The starting design is a 76-residue minibinder that lays its second and third helices against Si:ch211-229n2.7, a protein from Neopterygii.

The target sequence, possibly one domain of the protein: MDFKEQVEHLITTAQFGDLIEFSYPIGYAHWGVYDGDGYVVHFAVADENKLMNTFRGFLQTVFPVCGDLLLGETKIRRQLLSEVNVPKGARVSVSNSQHDIQPSPPDEIRRRLNGLVDREFTYKLLTFNCEHFATFVRSGKAVCNQIPGKPKNKECVDATELFSAFVPAY

The starting binder: NDDDDLSVAALRRRHRRRRRRFRRIGNISPAEAWLFRLLSSEVNFIFDEFGDDMTDDQREVVSRLLEEMEDILERY

In silico complex, binder last:
Amino acid sequence: MDFKEQVEHLITTAQFGDLIEFSYPIGYAHWGVYDGDGYVVHFAVADENKLMNTFRGFLQTVFPVCGDLLLGETKIRRQLLSEVNVPKGARVSVSNSQHDIQPSPPDEIRRRLNGLVDREFTYKLLTFNCEHFATFVRSGKAVCNQIPGKPKNKECVDATELFSAFVPAY
Amino acid sequence: NDDDDLSVAALRRRHRRRRRRFRRIGNISPAEAWLFRLLSSEVNFIFDEFGDDMTDDQREVVSRLLEEMEDILERY
Repeated sequence: MDFKEQVEHLITTAQFGDLIEFSYPIGYAHWGVYDGDGYVVHFAVADENKLMNTFRGFLQTVFPVCGDLLLGETKIRRQLLSEVNVPKGARVSVSNSQHDIQPSPPDEIRRRLNGLVDREFTYKLLTFNCEHFATFVRSGKAVCNQIPGKPKNKECVDATELFSAFVPAY
Repeated sequence: NDDDDLSVAALRRRHRRRRRRFRRIGNISPAEAWLFRLLSSEVNFIFDEFGDDMTDDQREVVSRLLEEMEDILERY
């Protein structure tokens, strides 16, 4: 099943605030939040076309894991799921159970999305990434589990505080 | 200090220091070690390809990769 077919299947059951996992063949995952009507909101490269210069395009062919997100401008971006640029062999699914978090009420999730959409942040692979964003929006706590290691409490607290700064209280 | 200096020599020294620290970590996870080695190989590739003739943009990329490597080391 190709990526567009996976998206068509996914949107028949996805609900607002669901965590969307883009599982890459190398074992790295990209994360977003379902915004309804086939849209995802995620922390991603702001403009893929600006990234395609000679040096940066060259790096993407050699280092696909680190390429776009480290080398380009990155922001909180709302786009159609079917238009997300993914490597060949990527899978997309609703994945709500990997973080041991409870979803916030929908109006709180909406408020977080409204406060954060289009804001630019510097992406950090371990400490401030797409998984932190998505889990923060869903639950109010930023969590990243995909590179396990020494305790990460400070990283999660700092990411939560940074995102929270752009979300009005009530 | 070397963290503010984007000269090729300073970037090479930053890379060597981070590799030394990495070798001393006895309990790093396999995933963190894999990522550290991937980032380090990317830095080495850029040094090997462009050497002392790196542009400002290329040196900024190396500095950013070194910061990702530092994030791993700071867990330990």

Helix 2 covers a hydrophobic surface formed by target F55, F58, L59 and F63. Helix 3 runs past target L70, K124, L125 and L126, adding salt bridges and hydrogen bonds to the target backbone. All structures and binding outcomes here are computed predictions, with no assay behind them. Each variant is made from the baseline, the best design so far.

The first variant changes L to F at position 35 and L to V at position 38. Binder L35 grazes target L125 and L126, while L38 rests on target F63 and V65. Predicted binding is greatly reduced. No reliable pose emerges, and the effects of the two mutations cannot be separated.

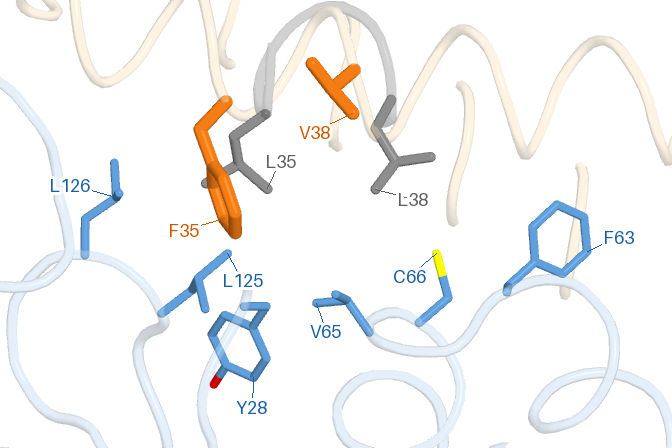
Positions 35 (L to F) and 38 (L to V) near target F63, V65 and L125, with old side chains gray, new ones orange and target residues blue. These views use one predicted model apiece and draw its polar contacts as dashes; only those that persist from model to model count as bonds in the text.

Next come Q to Y at position 58, which lies against target F55, and D to E at position 71, which pairs with target K124. The variant is inferior by the score. Both contacts survive and helix 2 gains some packing, while binder E68 stops packing against target K124. These shifts offer no clear explanation.

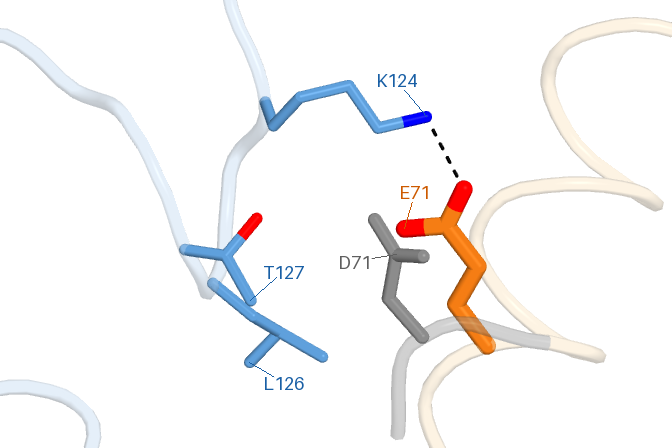
D to E at position 71, beside target K124, L126 and T127.

L to F at position 65 enlarges a side chain that sits on target L70. This mutation is predicted to impair binding severely. The binder can no longer be placed with confidence, which suggests that the site lacks room for a ring.

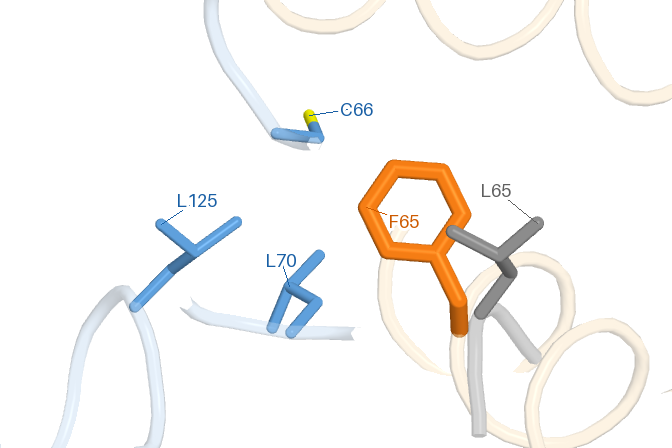
L to F at position 65, overlaid on the baseline pose near target L70 and L125.

Another variant combines W to L at position 34, L to I at 35 and E to F at 42. The original residues meet target I26, the edge of L125 and L126, and F63, respectively. Predicted binding is sharply reduced, and without a dependable pose the cause remains open.

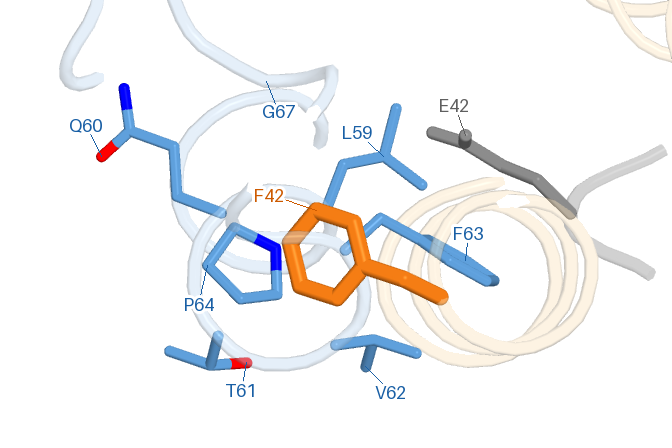
E to F at position 42, overlaid on the baseline pose near target L59 and F63.

E to W at position 32 comes with Q to T at 58 and E to I at 68. Binder E32 skims the target loop around P148, and Q58 touches target F55. Binder E68 forms a salt bridge with target K124 and a hydrogen bond to the backbone of target L125. The result is far inferior by the score, with no settled pose. Losing the polar bonds of E68 may contribute.

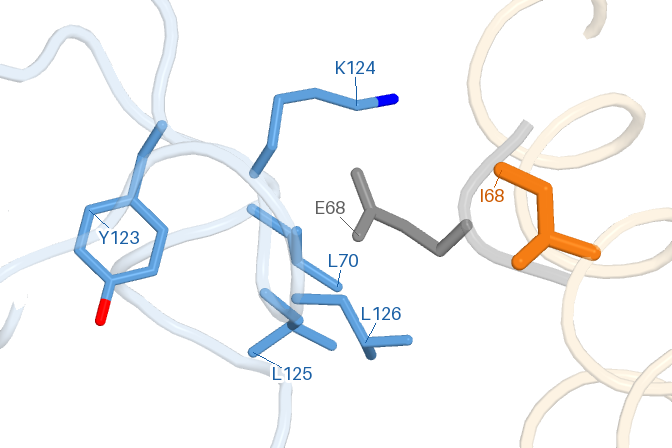
E to I at position 68, overlaid on the baseline pose near target K124 and L125.

S to Y at position 29, at the fringe of target P148, accompanies E to K at position 68, which reverses the charge facing target K124. Predicted binding is essentially unchanged, and the baseline stays. The binder adopts a different pose, however, with K68 on target L69 and Y29 lacking a steady partner. The tie therefore does not show that lysine suits the original site.

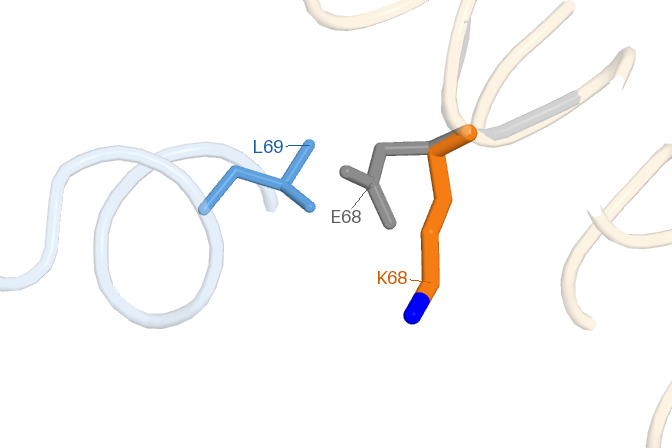
E to K at position 68 beside target L69, with the old binder overlaid on the new pose.

L to A at position 38 trims the side chain lying on target F63 and V65. This is predicted to improve binding, and the variant becomes the baseline. Binder A38 and W34 now meet target V62, with W34 leaving target I26. Binder L35 reaches target F63, and S41 reaches target F58. A small residue probably lets helix 2 settle more favorably against the aromatic surface.

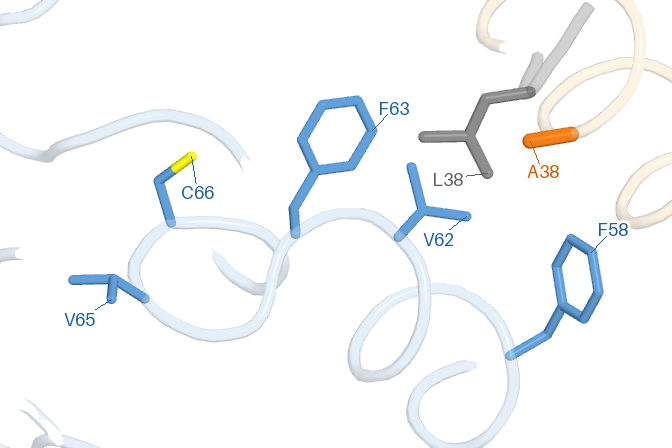
L to A at position 38, among target F58, V62, F63 and V65.

On this background, A to L at position 31 and E to L at 32 alter residues touching target P148, while E to M at 42 alters one touching target F58 and L59. Predicted binding is improved, and all three are carried forward. L31 finds target Y28, L32 keeps target P148, and M42 lies among target L59, F63 and L71. Replacing carboxylates on nonpolar surfaces plausibly lowers the cost of shedding water, though no single mutation can take the credit.

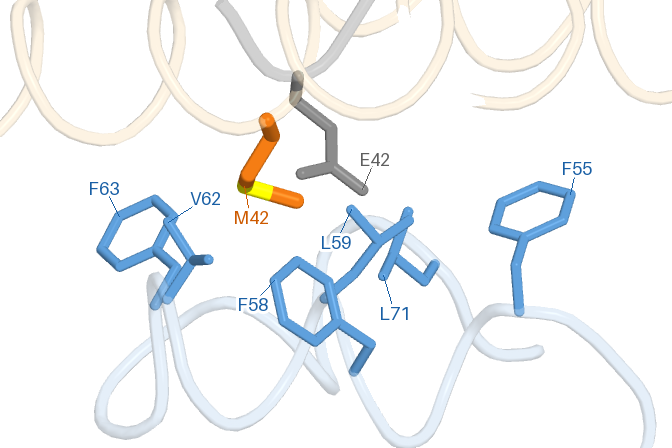
E to M at position 42, among target L59, F63 and L71.

The next variant has W to F at position 34, F to M at 50 and E to K at 68. In the baseline, W34 contacts target I26 and F63, F50 contacts target F55, and E68 bonds to target K124 and L125. The set is predicted to impair binding greatly and yields no trustworthy pose. Repulsion from target K124 is a possible factor, although the same lysine was tolerated earlier in another pose.

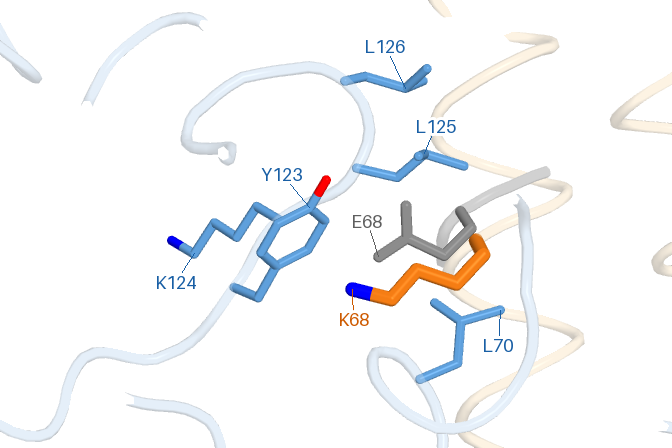
E to K at position 68, near target L70, K124 and L125.

V to A at position 61 shortens a residue that now only brushes target L71. Predicted binding is about the same, so valine stays. Alanine keeps that light touch while other contacts shift, suggesting that this side chain bears little load.

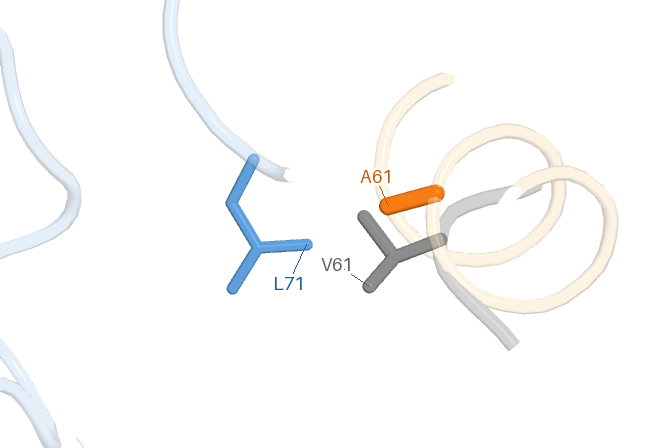
V to A at position 61, beside target L71.

A to S at position 38 adds a hydroxyl next to target F63. The variant is roughly level by the score and is not adopted. Serine also rests on that ring, so small size seems to matter more here than strict hydrophobicity.

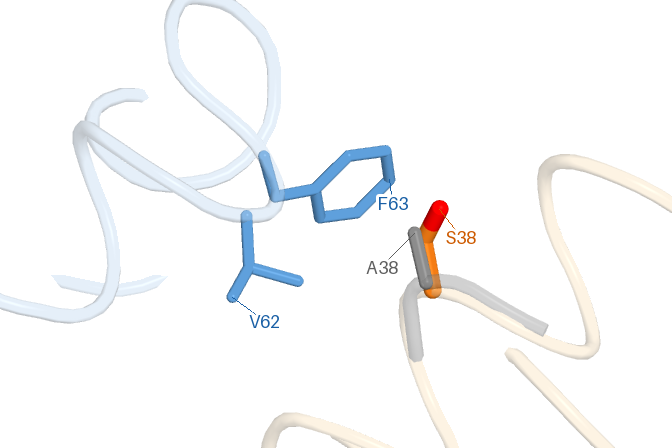
A to S at position 38, beside target V62 and F63.

L to E at position 65 and E to T at 67 replace a contact with target L70 and a glancing approach to target K124. Predicted binding is much reduced. No convincing pose is found, perhaps because a charge at 65 would be buried against the target leucine.

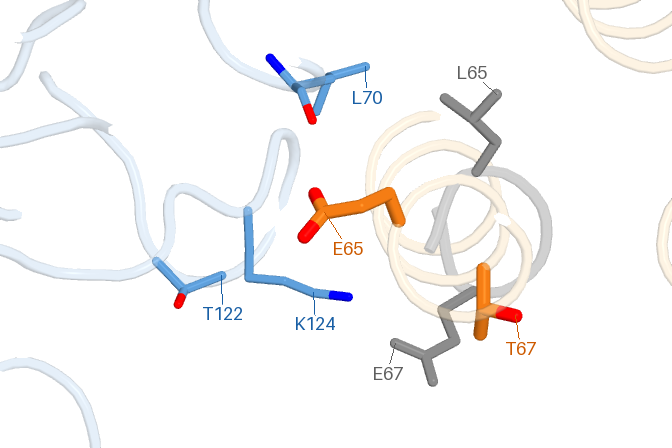
L to E at position 65 and E to T at 67, overlaid on the baseline pose near target L70 and K124.

A to L at position 38, facing target F63, is joined by L to I at 65, on target L70, and E to Q at 67, just within reach of target K124. By the score, this variant is far inferior. The binder moves: L38 meets target I26 and V65, I65 hardly reaches target L69, and Q67 has no stable contact. Renewed bulk at 38 or altered branching at 65 could disturb the fit.

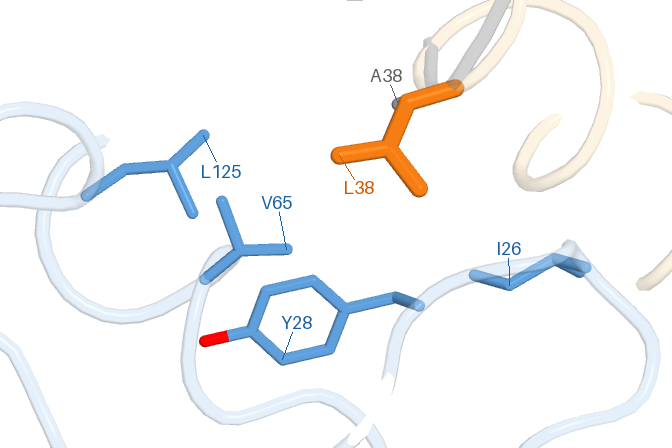
A to L at position 38 near target I26 and V65, with the old binder overlaid on the new pose.

W to R at position 34 and S to R at 41 replace a ring lying on target I26 and F63 and a serine skimming target V62. The pair is superior by the score and enters the baseline. R34 lies along target I26 and hydrogen-bonds to its backbone, R41 rests on target V62, and binder L35 gains target Y28 and L125. Arginine probably suits these sites because its long stem can pack while its charged tip finds backbone or water.

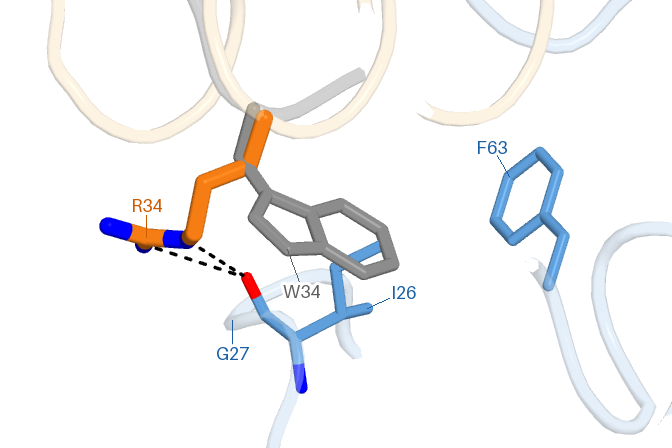
W to R at position 34, near target I26, G27 and F63.

E to M at position 68 removes the carboxylate that bonds to target K124 and the L125 backbone. On its own, it is predicted to impair binding severely. Methionine retains only the contact with target L70, and binder D71 also loses its salt bridge to target K124. In this pose, nonpolar packing apparently cannot replace the polar network.

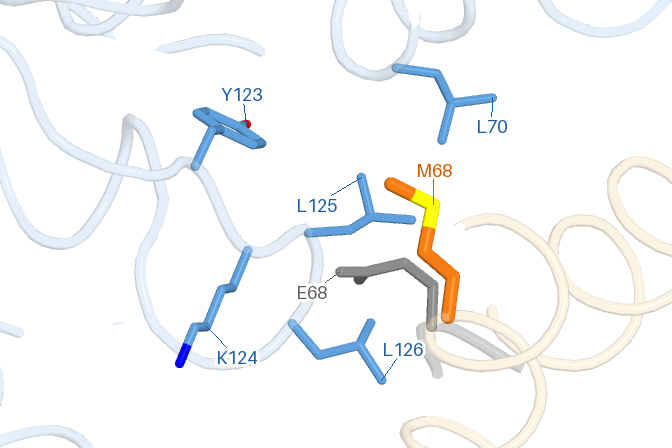
E to M at position 68, near target L70, K124 and L125.

R to P at position 34 is combined with F to M at 45 and R to L at 64. Binder R34 bonds to target I26, F45 covers target F55 and F58, and R64 bonds to the backbone of target L69, L70 and Y123. Predicted binding is greatly reduced. P34 scarcely reaches target I26, M45 keeps only target F58, and L64 has no lasting partner. Lost hydrogen bonds and thinner aromatic packing may both contribute.

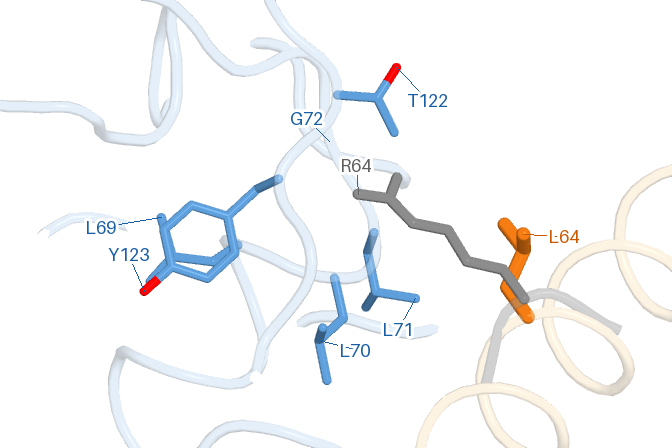
R to L at position 64, near target L69, L70 and Y123.

I to F at position 46 enlarges a residue on target F55, while D to Q at 57 neutralizes one at the margin of target M52. The variant is far inferior by the score. Its placement is uncertain, so crowding by the new ring is only a conjecture.

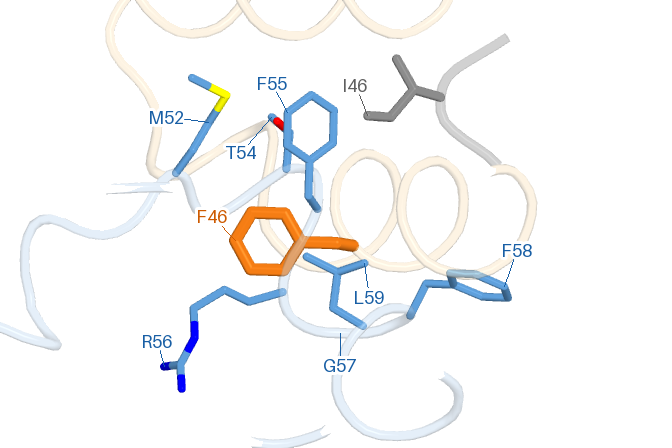
I to F at position 46, overlaid on the baseline pose near target F55, F58 and L59.

The best design overall carries L31, L32, R34, A38, R41 and M42. Its interface is confidently modelled, and predicted binding is greatly improved over the start.

Its sequence: NDDDDLSVAALRRRHRRRRRRFRRIGNISPLLARLFRALSRMVNFIFDEFGDDMTDDQREVVSRLLEEMEDILERY

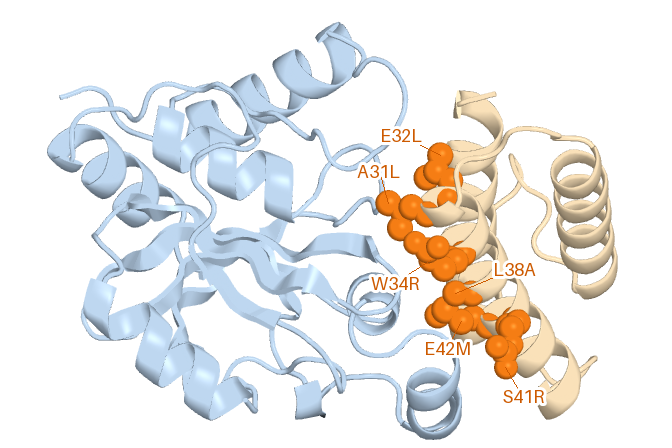
The final complex, with the target pale blue, the binder pale orange and side chains that differ from the start as orange spheres.

On helix 2, the predictions favor a well-fitted nonpolar face. A small residue at 38 and methionine at 42 lie against target F63, leucines at 31, 32 and 35 meet the target surface around Y28 and P148, and binder F45, I46 and F50 surround target F55. Arginines at 34 and 41 are favored as a pair.

On helix 3, they favor keeping R64 for the target backbone, L65 for target L70, and E68 with D71 for target K124. The clearest things to avoid are a ring at 65, a nonpolar residue at 68 and leucine-sized bulk at 38. A charge at 65 and a ring at 46 also look unfavorable, though that evidence comes only from combined mutations.